# Side-chain substitutions in a nanobody against a DUF1330 protein

The target is a DUF1330 domain-containing protein from Prochlorococcus.

Target sequence: MSKGYWIVTTTVTNPEGFGEYVQGFTTWIQSIGGKVAAKDLDAKTVEGKGGHLAVIIEFPSKEVASEAYNRADYQELSKLRWANSSETNITIMNGSVTH

Starting nanobody, numbered sequentially rather than by an antibody scheme: QLQLVESGGGLVQAGGSLRLSCTASGFNYPMGWFRQGPGKEREFVASINASGDRTYYADSVKGRFTISRDNAKNTLYLQMNSLKSEDTAVYYCAAWDLRPGPGFYLSVYWGKGTRVTVSS

The predicted pose of the binder on its target:
């Protein structure tokens, strides 16, 4: 069964408020079976526009990843992200099984 | 522990310029400047990533303030030009980092602040 992923880039504009978001996000993601697969606070975008923070979130499936974004509790939490970051990109993808 | 020390604050007339500095005991972090005016909450002014090639500014300071860093000297700067009375505040240097290990957590480190007063 293929995993689902959020591929996230963003720029932190207020680290205290963003920290509140991240703390709430970490508790929330565990409650729905997700986990942080990678994180980098000094990401380098070499083509196109991206932020300096990159995060990959892993979910049990792409359906779970898509439903997670649309949940009312996440949308409420994401207000903290919107207020405290800029130039955010979130792409939801299916992970290919190659073995 | 990361320690941050601001300097360069003072009294300046409107239209004038001032440069703030912040020295840090470690310097591999995104950093920024925040300010707290009388009776106001602390607000974002500017930020810069660890490598120094990306900057972001609050709308109220765009075109007037410039953030920069000298990683060889472990020093963050804020050049403030065309100062206005509404720029009067205590200015704080901040740095933030991802905690190692599983999960996604952000640690924020603050300096003690330096006061800037812009007189009319």
């Amino acid at each position: 069964m293929s995993k689902g992923y959020w591929i996230v880039t963003t720029t932190v504009t207020n680290p205290e408020g963003f920290g509140e978001y991240v703390q709430g996000f970490t508790t929330w993601i565990q409650s729905i079976g997700g986990k942080v697969a990678a994180k980098d606070l000094d990401a380098k975008t070499v083509e196109g526009k991206g932020g300096h923070l990159a995060v990959i979130i892993e979910f049990p499936s792409k359906e779970v990843a898509s439903e997670a974004y649309n949940r009312a509790d996440y949308q409420e939490l994401s207000k903290l992200r919107w207020a405290n970051s800029s130039e955010t990109n979130i792409t939801i993808m299916n992970g290919s099984v190659t073995h | 522990q990361l320690q941050l020390v601001e300097s360069g604050g003072g009294l300046v007339q409107a239209g004038g310029s001032l440069r703030l500095s912040c020295t840090a005991s470690g310097f591999n972090y995104p950093m920024g400047w925040f300010r707290q005016g009388p009776g106001k909450e602390r607000e974002f002014v500017a930020s810069i990533n660890a490598s120094g090639d990306r900057t972001y500014y609050a709308d109220s300071v765009k075109g007037r303030f410039t953030i920069s860093r000298d990683n060889a000297k472990n020093t963050l700067y804020l050049q403030m030009n065309s100062l206005k009375s509404e720029d009067t505040a205590v200015y704080y240097c901040a740095a933030w980092d991802l905690r190692p290990g599983p999960g996604f957590y952000l640690s924020v480190y603050w300096g003690k602040g330096t006061r800037v007063t812009v007189s009319s």

Every structure and outcome here is a computational prediction, unconfirmed by experiment.

## Gly101→Glu/Gly103→Phe

Both glycines sit in CDR3, the binder's third binding loop, and hydrogen-bond through their backbones to target Lys39. Does replacing them with glutamate and phenylalanine cost any predicted binding?

Result: Yes, predicted binding drops, and the starting sequence remains the working design. The variant cannot be placed reliably on the target. The loop may need glycine's small size or unusual backbone angles at one or both positions.

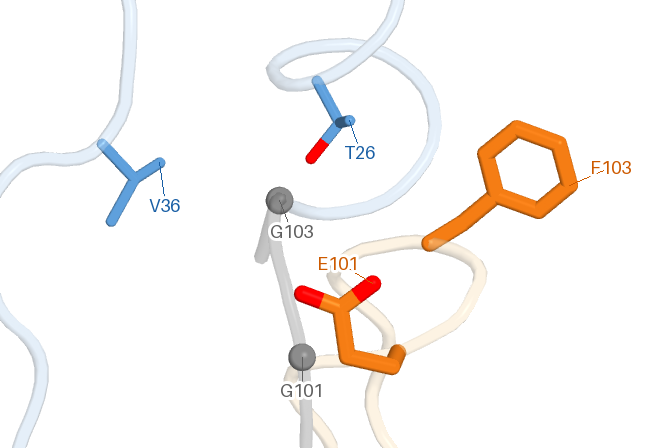
Gly101→Glu/Gly103→Phe laid onto the earlier design's pose, with old side chains gray, new ones orange, and target Thr26 and Val36 blue. These views use one predicted model apiece and draw its polar contacts as dashes; the text follows the consensus of the predictions, so the two can differ.

## Pro30→Thr/Arg54→Ser

Binder Pro30, in CDR1, rests against target Leu41, while binder Arg54, in CDR2, hydrogen-bonds to the backbone of target Gly50. Do threonine and serine compromise modelled binding?

Result: No, they are a predicted improvement, and both enter the working design. Thr30 keeps the packing and adds a hydrogen bond to target Leu41's backbone. Binder Ser54 and Ser47 now bond to target His52, and binder Asn49 to target Asp42. Small hydroxyl side chains may let this polar patch fit together better, though neither substitution can be credited alone.

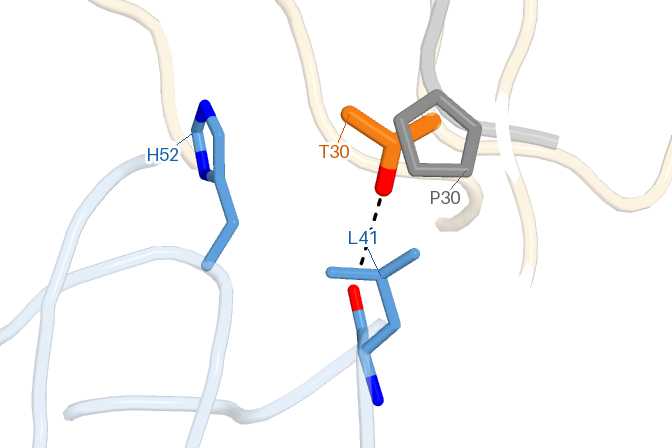
Pro30→Thr beside target Leu41 and His52.

## Asn49→Asp

Binder Asn49, in CDR2, hydrogen-bonds to target Asp42 and leans on target His52. Does aspartate weaken or strengthen predicted binding?

Result: It weakens predicted binding, so Asn49 stays. Asp49 forms a salt bridge with target Lys44 but puts a negative charge beside target Asp42, which loses its hydrogen bonds to binder Ser51. The repulsion and lost bonds probably outweigh the bridge.

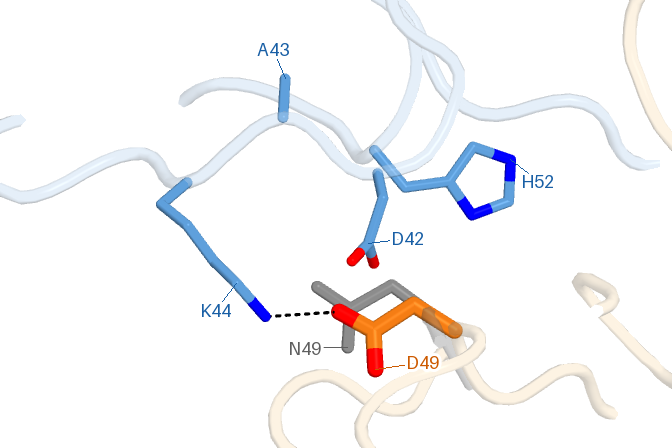
Asn49→Asp among target Asp42, Lys44 and His52.

## Ser51→Ala/Asp53→Asn

In the same loop, binder Ser51 hydrogen-bonds to target Asp42 through both backbone and side chain, while binder Asp53 only grazes target Lys44. Do alanine and asparagine cost anything in computed binding?

Result: Yes, computed binding falls, and neither is kept. Ala51 hardly reaches target Asp42, binder Ala50 loses its backbone bond to that residue, and Asn53 remains peripheral. The missing serine hydroxyl is a plausible cause, although the lost charge may also matter.

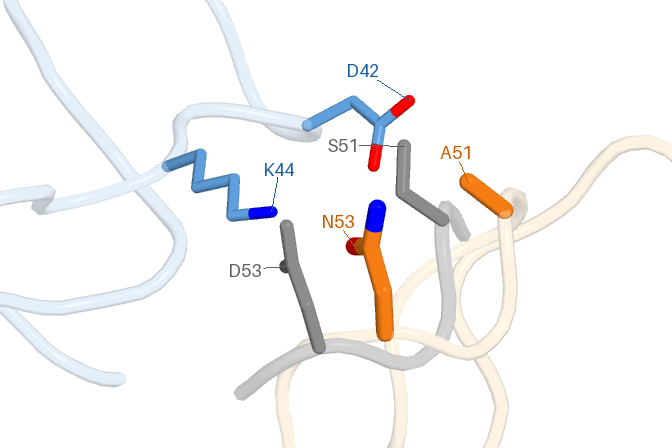
Ser51→Ala/Asp53→Asn near target Asp42 and Lys44.

## Leu106→Ile

Binder Leu106, in CDR3, lies against Phe18 and Gly19 on a target helix. Does isoleucine compromise predicted binding?

Result: No, it is predicted to roughly match the working design, which keeps Leu106. Ile106 holds on to target Phe18 and trades Gly19 for Val22, apparently an even exchange of nonpolar contact.

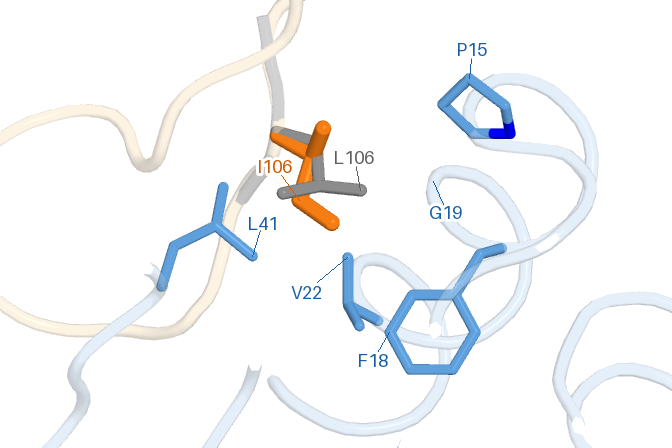
Leu106→Ile against target Phe18, Gly19 and Val22.

## Phe104→Leu

Binder Phe104, also in CDR3, contacts target Val22, Leu53 and Val55, and its backbone bonds to target Thr26. Does leucine weaken or strengthen modelled binding?

Result: It strengthens modelled binding and joins the working design. Leu104 gives up target Leu53, reaches target Val36 and Lys39, and retains the other contacts. A branched aliphatic side chain seems to fit between the target's helix and strands better than a flat ring.

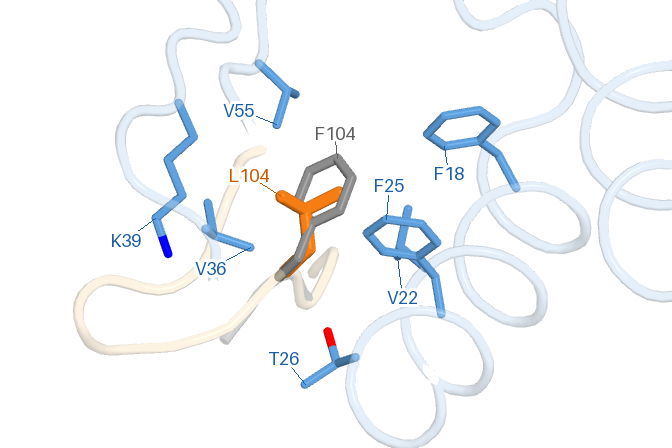
Phe104→Leu among target Val22, Thr26, Val36, Lys39 and Val55.

## Ser54→Asn

Binder Ser54 hydrogen-bonds to target His52. Does asparagine cost any predicted binding?

Result: No cost; predicted binding holds, and Ser54 stays. Asn54 keeps the bond, presses against the histidine and adds a bond to target Gly51's backbone. Meanwhile, binder Asp53 loses a salt bridge with target Lys44, which may cancel the gains.

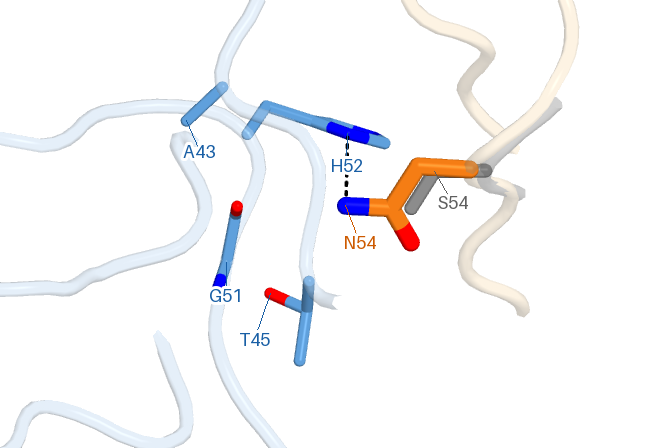
Ser54→Asn beside target Gly51 and His52.

## Ser54→Asp

Aspartate puts a negative charge where the same serine bonds to target His52. Does it compromise computed binding?

Result: No, computed binding is about level, and Ser54 again stays. Asp54 rests against the histidine without a hydrogen bond, suggesting that this particular bond is dispensable.

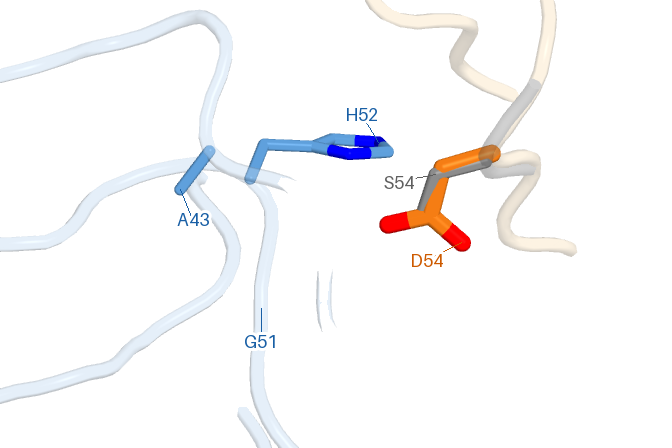
Ser54→Asp near target Ala43, Gly51 and His52.

## Ser51→Tyr/Ser54→Ala

These binder serines hydrogen-bond to target Asp42 and His52, respectively. Do tyrosine and alanine weaken or strengthen predicted binding?

Result: They weaken it in the prediction, so both serines remain. Tyr51 touches target Asp42 without bonding, Ala54 finds no consistent partner, and binder Ser47 and Asn49 lose contacts with target His52. A ring probably makes a poor replacement for hydrogen bonds to a carboxylate, though the two effects cannot be separated.

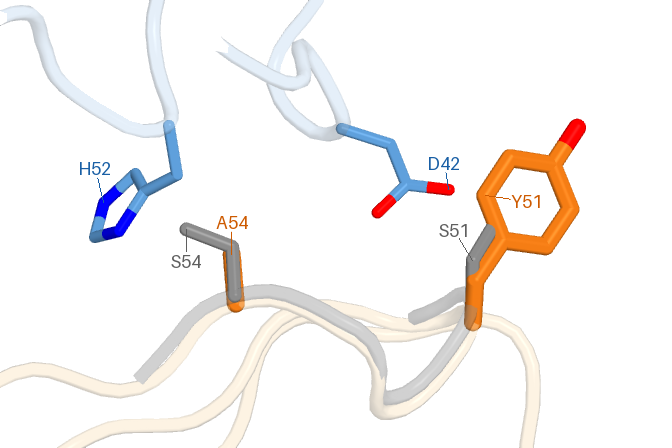
Ser51→Tyr/Ser54→Ala with target Asp42 and His52.

## Ser47→Ala/Trp96→Phe

Binder Ser47, at the base of CDR2, bonds to target His52. Binder Trp96, early in CDR3, nestles against target Val12, Pro15 and Leu41. Do alanine and phenylalanine cost any modelled binding?

Result: Yes, modelled binding falls sharply, and the pair is dropped. Phe96 keeps those partners and adds target His52, but Ala47 cannot make the serine's bond, and binder Ser51 loses its bonds to target Asp42. Shrinking both side chains may disturb how CDR2 sits.

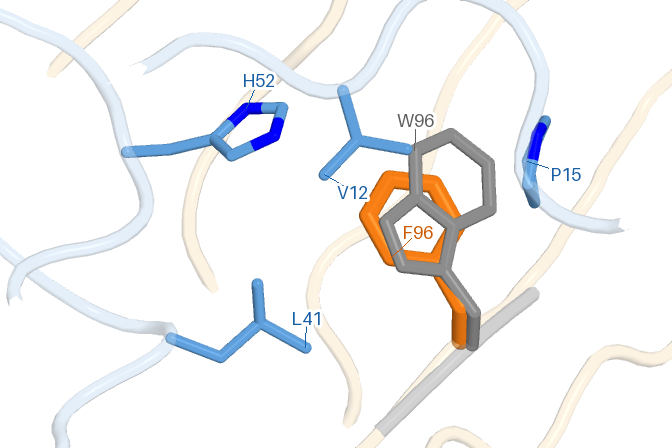
Trp96→Phe among target Val12, Pro15, Leu41 and His52.

## Thr30→Leu/Ser51→His

Binder Thr30 touches target Leu41 and His52 and bonds to the leucine's backbone. Binder Ser51 bonds to target Asp42. Do leucine and histidine compromise predicted binding?

Result: Yes, predicted binding suffers, and neither is retained. His51 preserves the bonds to target Asp42, but Leu30 keeps only its packing against target Leu41. Binder Ser47, Asp53 and Trp96 also lose contacts. The missing threonine hydroxyl or the added bulk could be responsible.

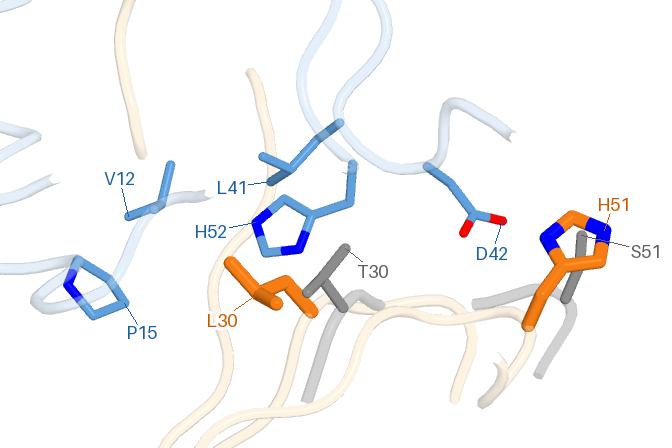
Thr30→Leu/Ser51→His near target Leu41, Asp42 and His52.

## Asn49→Arg/Arg99→Gly

Binder Asn49 bonds to target Asp42 and touches target His52. In CDR3, Arg99 bonds through its backbone to target Lys39. Do arginine and glycine weaken or strengthen computed binding?

Result: They weaken computed binding and are set aside. Arg49 gains a salt bridge with target Asp42, and Gly99 preserves the backbone bond. However, binder Ser47 loses its bond to target His52, and binder Asp53 its packing against target Lys44. Arginine may crowd CDR2, or glycine may loosen CDR3.

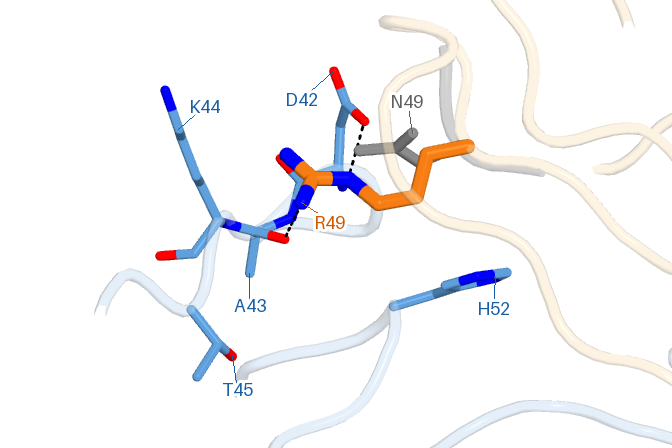
Asn49→Arg among target Asp42, Ala43, Lys44 and His52.

## Asp97→Gly/Leu104→Ile

In CDR3, Asp97 only brushes target Leu41, while Leu104 contacts target Val22, Val36, Lys39 and Val55. Do glycine and isoleucine cost any predicted binding?

Result: No, the variant gains predicted binding and becomes the working design. Ile104 exchanges target Lys39 for Phe25, keeping the valines and the backbone bond to target Thr26. Gly97 still makes little contact. More hydrophobic packing may help, as may a freer, less charged loop; neither substitution is tested alone.

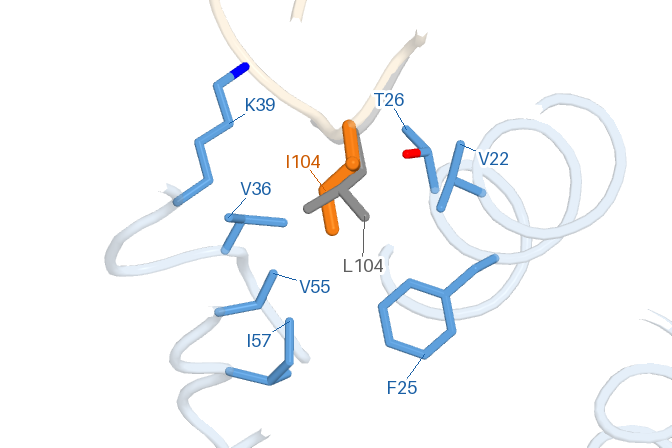
Leu104→Ile among target Val22, Phe25, Val36 and Val55.

## Asn49→Tyr/Ser51→Asn

Both binder side chains hydrogen-bond to target Asp42. Do tyrosine and asparagine compromise modelled binding?

Result: Yes, modelled binding is severely compromised, and the working design stands. Both side-chain bonds disappear, although Asn51 keeps the backbone one. Binder Thr30 also lets go of target Leu41. Tyr49 lies against target His52, where its rigid ring may push neighboring contacts apart.

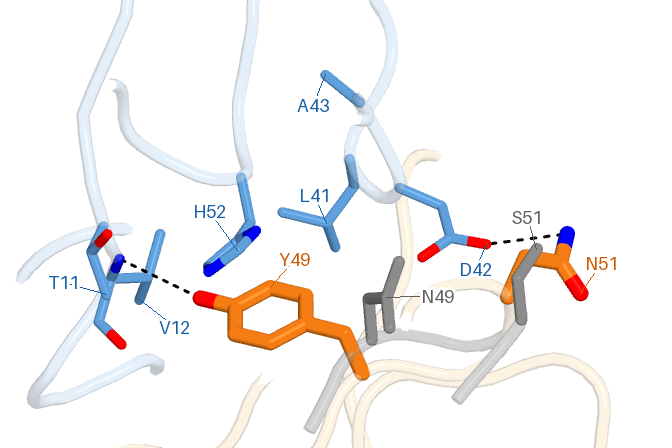
Asn49→Tyr/Ser51→Asn near target Leu41, Asp42 and His52.

## Leu98→Gly/Tyr105→Val

In CDR3, Leu98 lies across target Lys39, Asp40, Leu41 and Leu53, and Tyr105 covers Gln23 and Thr26 on the target helix. Do glycine and valine weaken or strengthen predicted binding?

Result: They greatly weaken predicted binding and are discarded. Each new residue merely skims target Leu41, and binder Asn49 and Ser51 lose side-chain bonds to target Asp42. Removing so much packing surface probably unsettles the neighboring loop too.

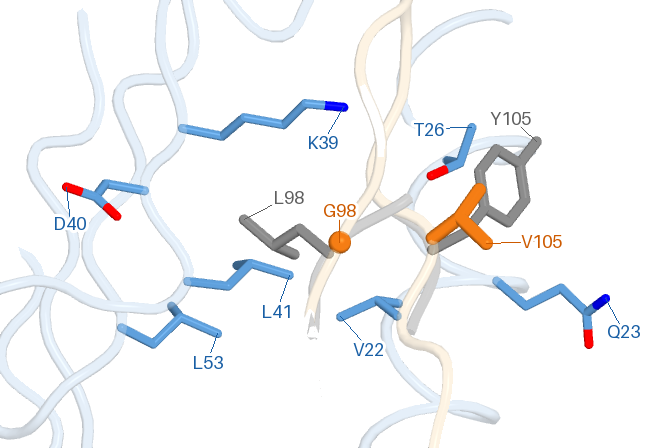
Leu98→Gly/Tyr105→Val with target Gln23, Thr26, Lys39, Asp40, Leu41 and Leu53.

## Asn49→Gln/Ala50→Arg

Target Asp42 bonds to the side chain of binder Asn49 and the backbone of binder Ala50. Do glutamine and arginine cost any computed binding?

Result: No cost; computed binding holds, and the working design is unchanged. Gln49 bonds to the backbones of target Ala43 and His52, and Arg50 forms a salt bridge with target Asp42. Binder Thr30 and Ser47 lose their hydrogen bonds, so gains and losses appear to balance.

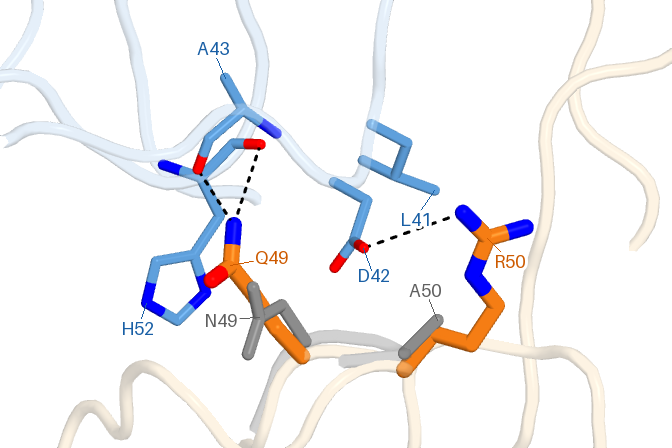
Asn49→Gln/Ala50→Arg beside target Asp42, Ala43 and His52.

## Ile48→Pro/Arg99→Tyr

Binder Ile48, leading into CDR2, scarcely meets target His52, and binder Arg99 makes a backbone bond to target Lys39. Do proline and tyrosine compromise predicted binding?

Result: Yes, the predicted loss is large, and neither is kept. Their own contacts are unchanged, but binder Ser47 and Ser54 lose their bonds to target His52, and binder Phe34 leaves target Thr13. Proline, which lacks a backbone NH, may distort the strand supporting CDR2, though tyrosine could contribute.

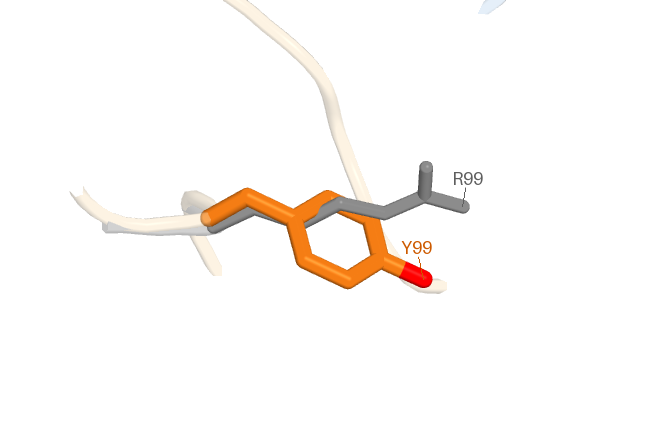
Arg99→Tyr, with no target residue close enough to draw.

## Ser47→Leu/Trp96→Met

Binder Ser47 bonds to target His52, and binder Trp96 sits against target Val12 and Pro15. Do leucine and methionine weaken or strengthen modelled binding?

Result: They weaken modelled binding, so the originals stay. Leu47 touches the histidine without bonding, and Met96 keeps the tryptophan's partners. As with the earlier pair at these positions, binder Ser51 loses its bonds to target Asp42, again suggesting a shifted CDR2.

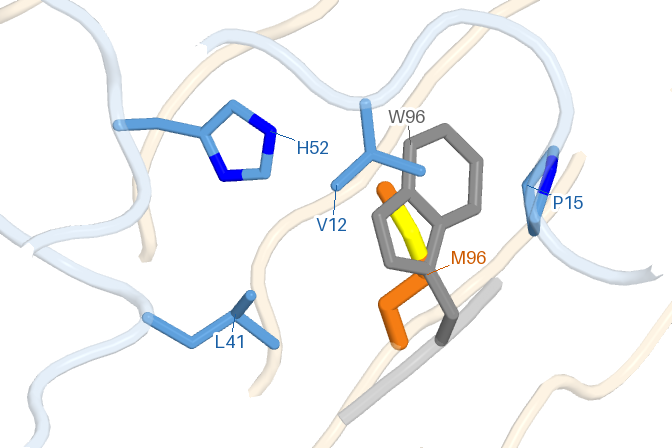
Trp96→Met among target Val12, Pro15, Leu41 and His52.

## Gly97→Asp/Leu98→Asp

Binder Gly97 makes only glancing contact with target Leu41, while binder Leu98 spans target Lys39, Asp40, Leu41 and Leu53. Do two aspartates cost any predicted binding?

Result: Yes, predicted binding drops steeply, and neither is adopted. Asp97 stays marginal. Asp98 forms a salt bridge with target Lys39 but loses target Asp40 and Leu53. The bridge probably cannot repay the cost of placing adjacent negative charges by a partly hydrophobic surface.

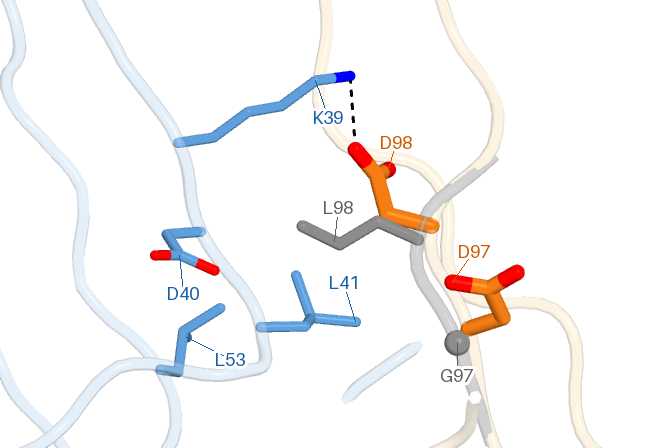
Gly97→Asp/Leu98→Asp near target Lys39, Asp40, Leu41 and Leu53.

## The final design and what the target wants

The best design overall carries Pro30→Thr/Arg54→Ser/Asp97→Gly/Phe104→Ile. It is predicted to bind far better than the start, with a confidently modelled interface.

Final sequence: QLQLVESGGGLVQAGGSLRLSCTASGFNYTMGWFRQGPGKEREFVASINASGDSTYYADSVKGRFTISRDNAKNTLYLQMNSLKSEDTAVYYCAAWGLRPGPGIYLSVYWGKGTRVTVSS

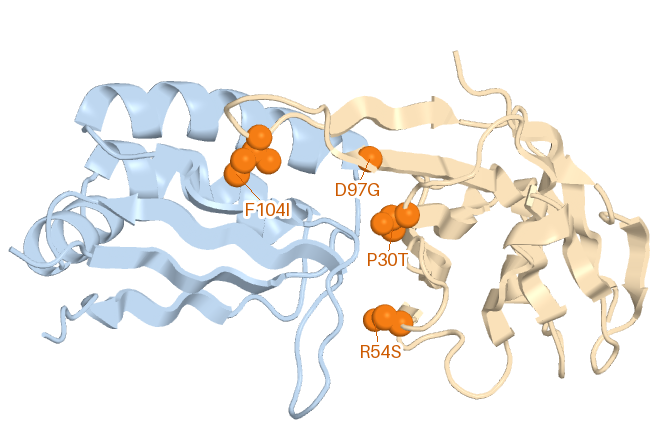
The final complex, with the target pale blue, the binder pale orange, and side chains that differ from the start as orange spheres.

The predictions favor substantial hydrophobic packing from CDR3. Binder position 104 suits a branched aliphatic residue facing target Val22, Val36 and Val55, and position 106 accepts leucine or isoleucine. Binder Trp96, Leu98 and Tyr105 appear worth keeping, as do Gly101 and Gly103 beside target Lys39, although that evidence comes from paired substitutions.

Around target Leu41, Asp42 and His52, the predictions favor compact, neutral hydrogen-bonding residues: binder Thr30, Ser47, Asn49 and Ser51. Position 54 is more forgiving, taking serine, asparagine or aspartate, and the longer Gln49 and Arg50 are tolerated together.

They disfavor a negative charge at binder position 49, and variants that put proline at 48 or strip the packing from 98. A new salt bridge is no assurance of better predicted binding, since several here arrive at the expense of neighboring contacts.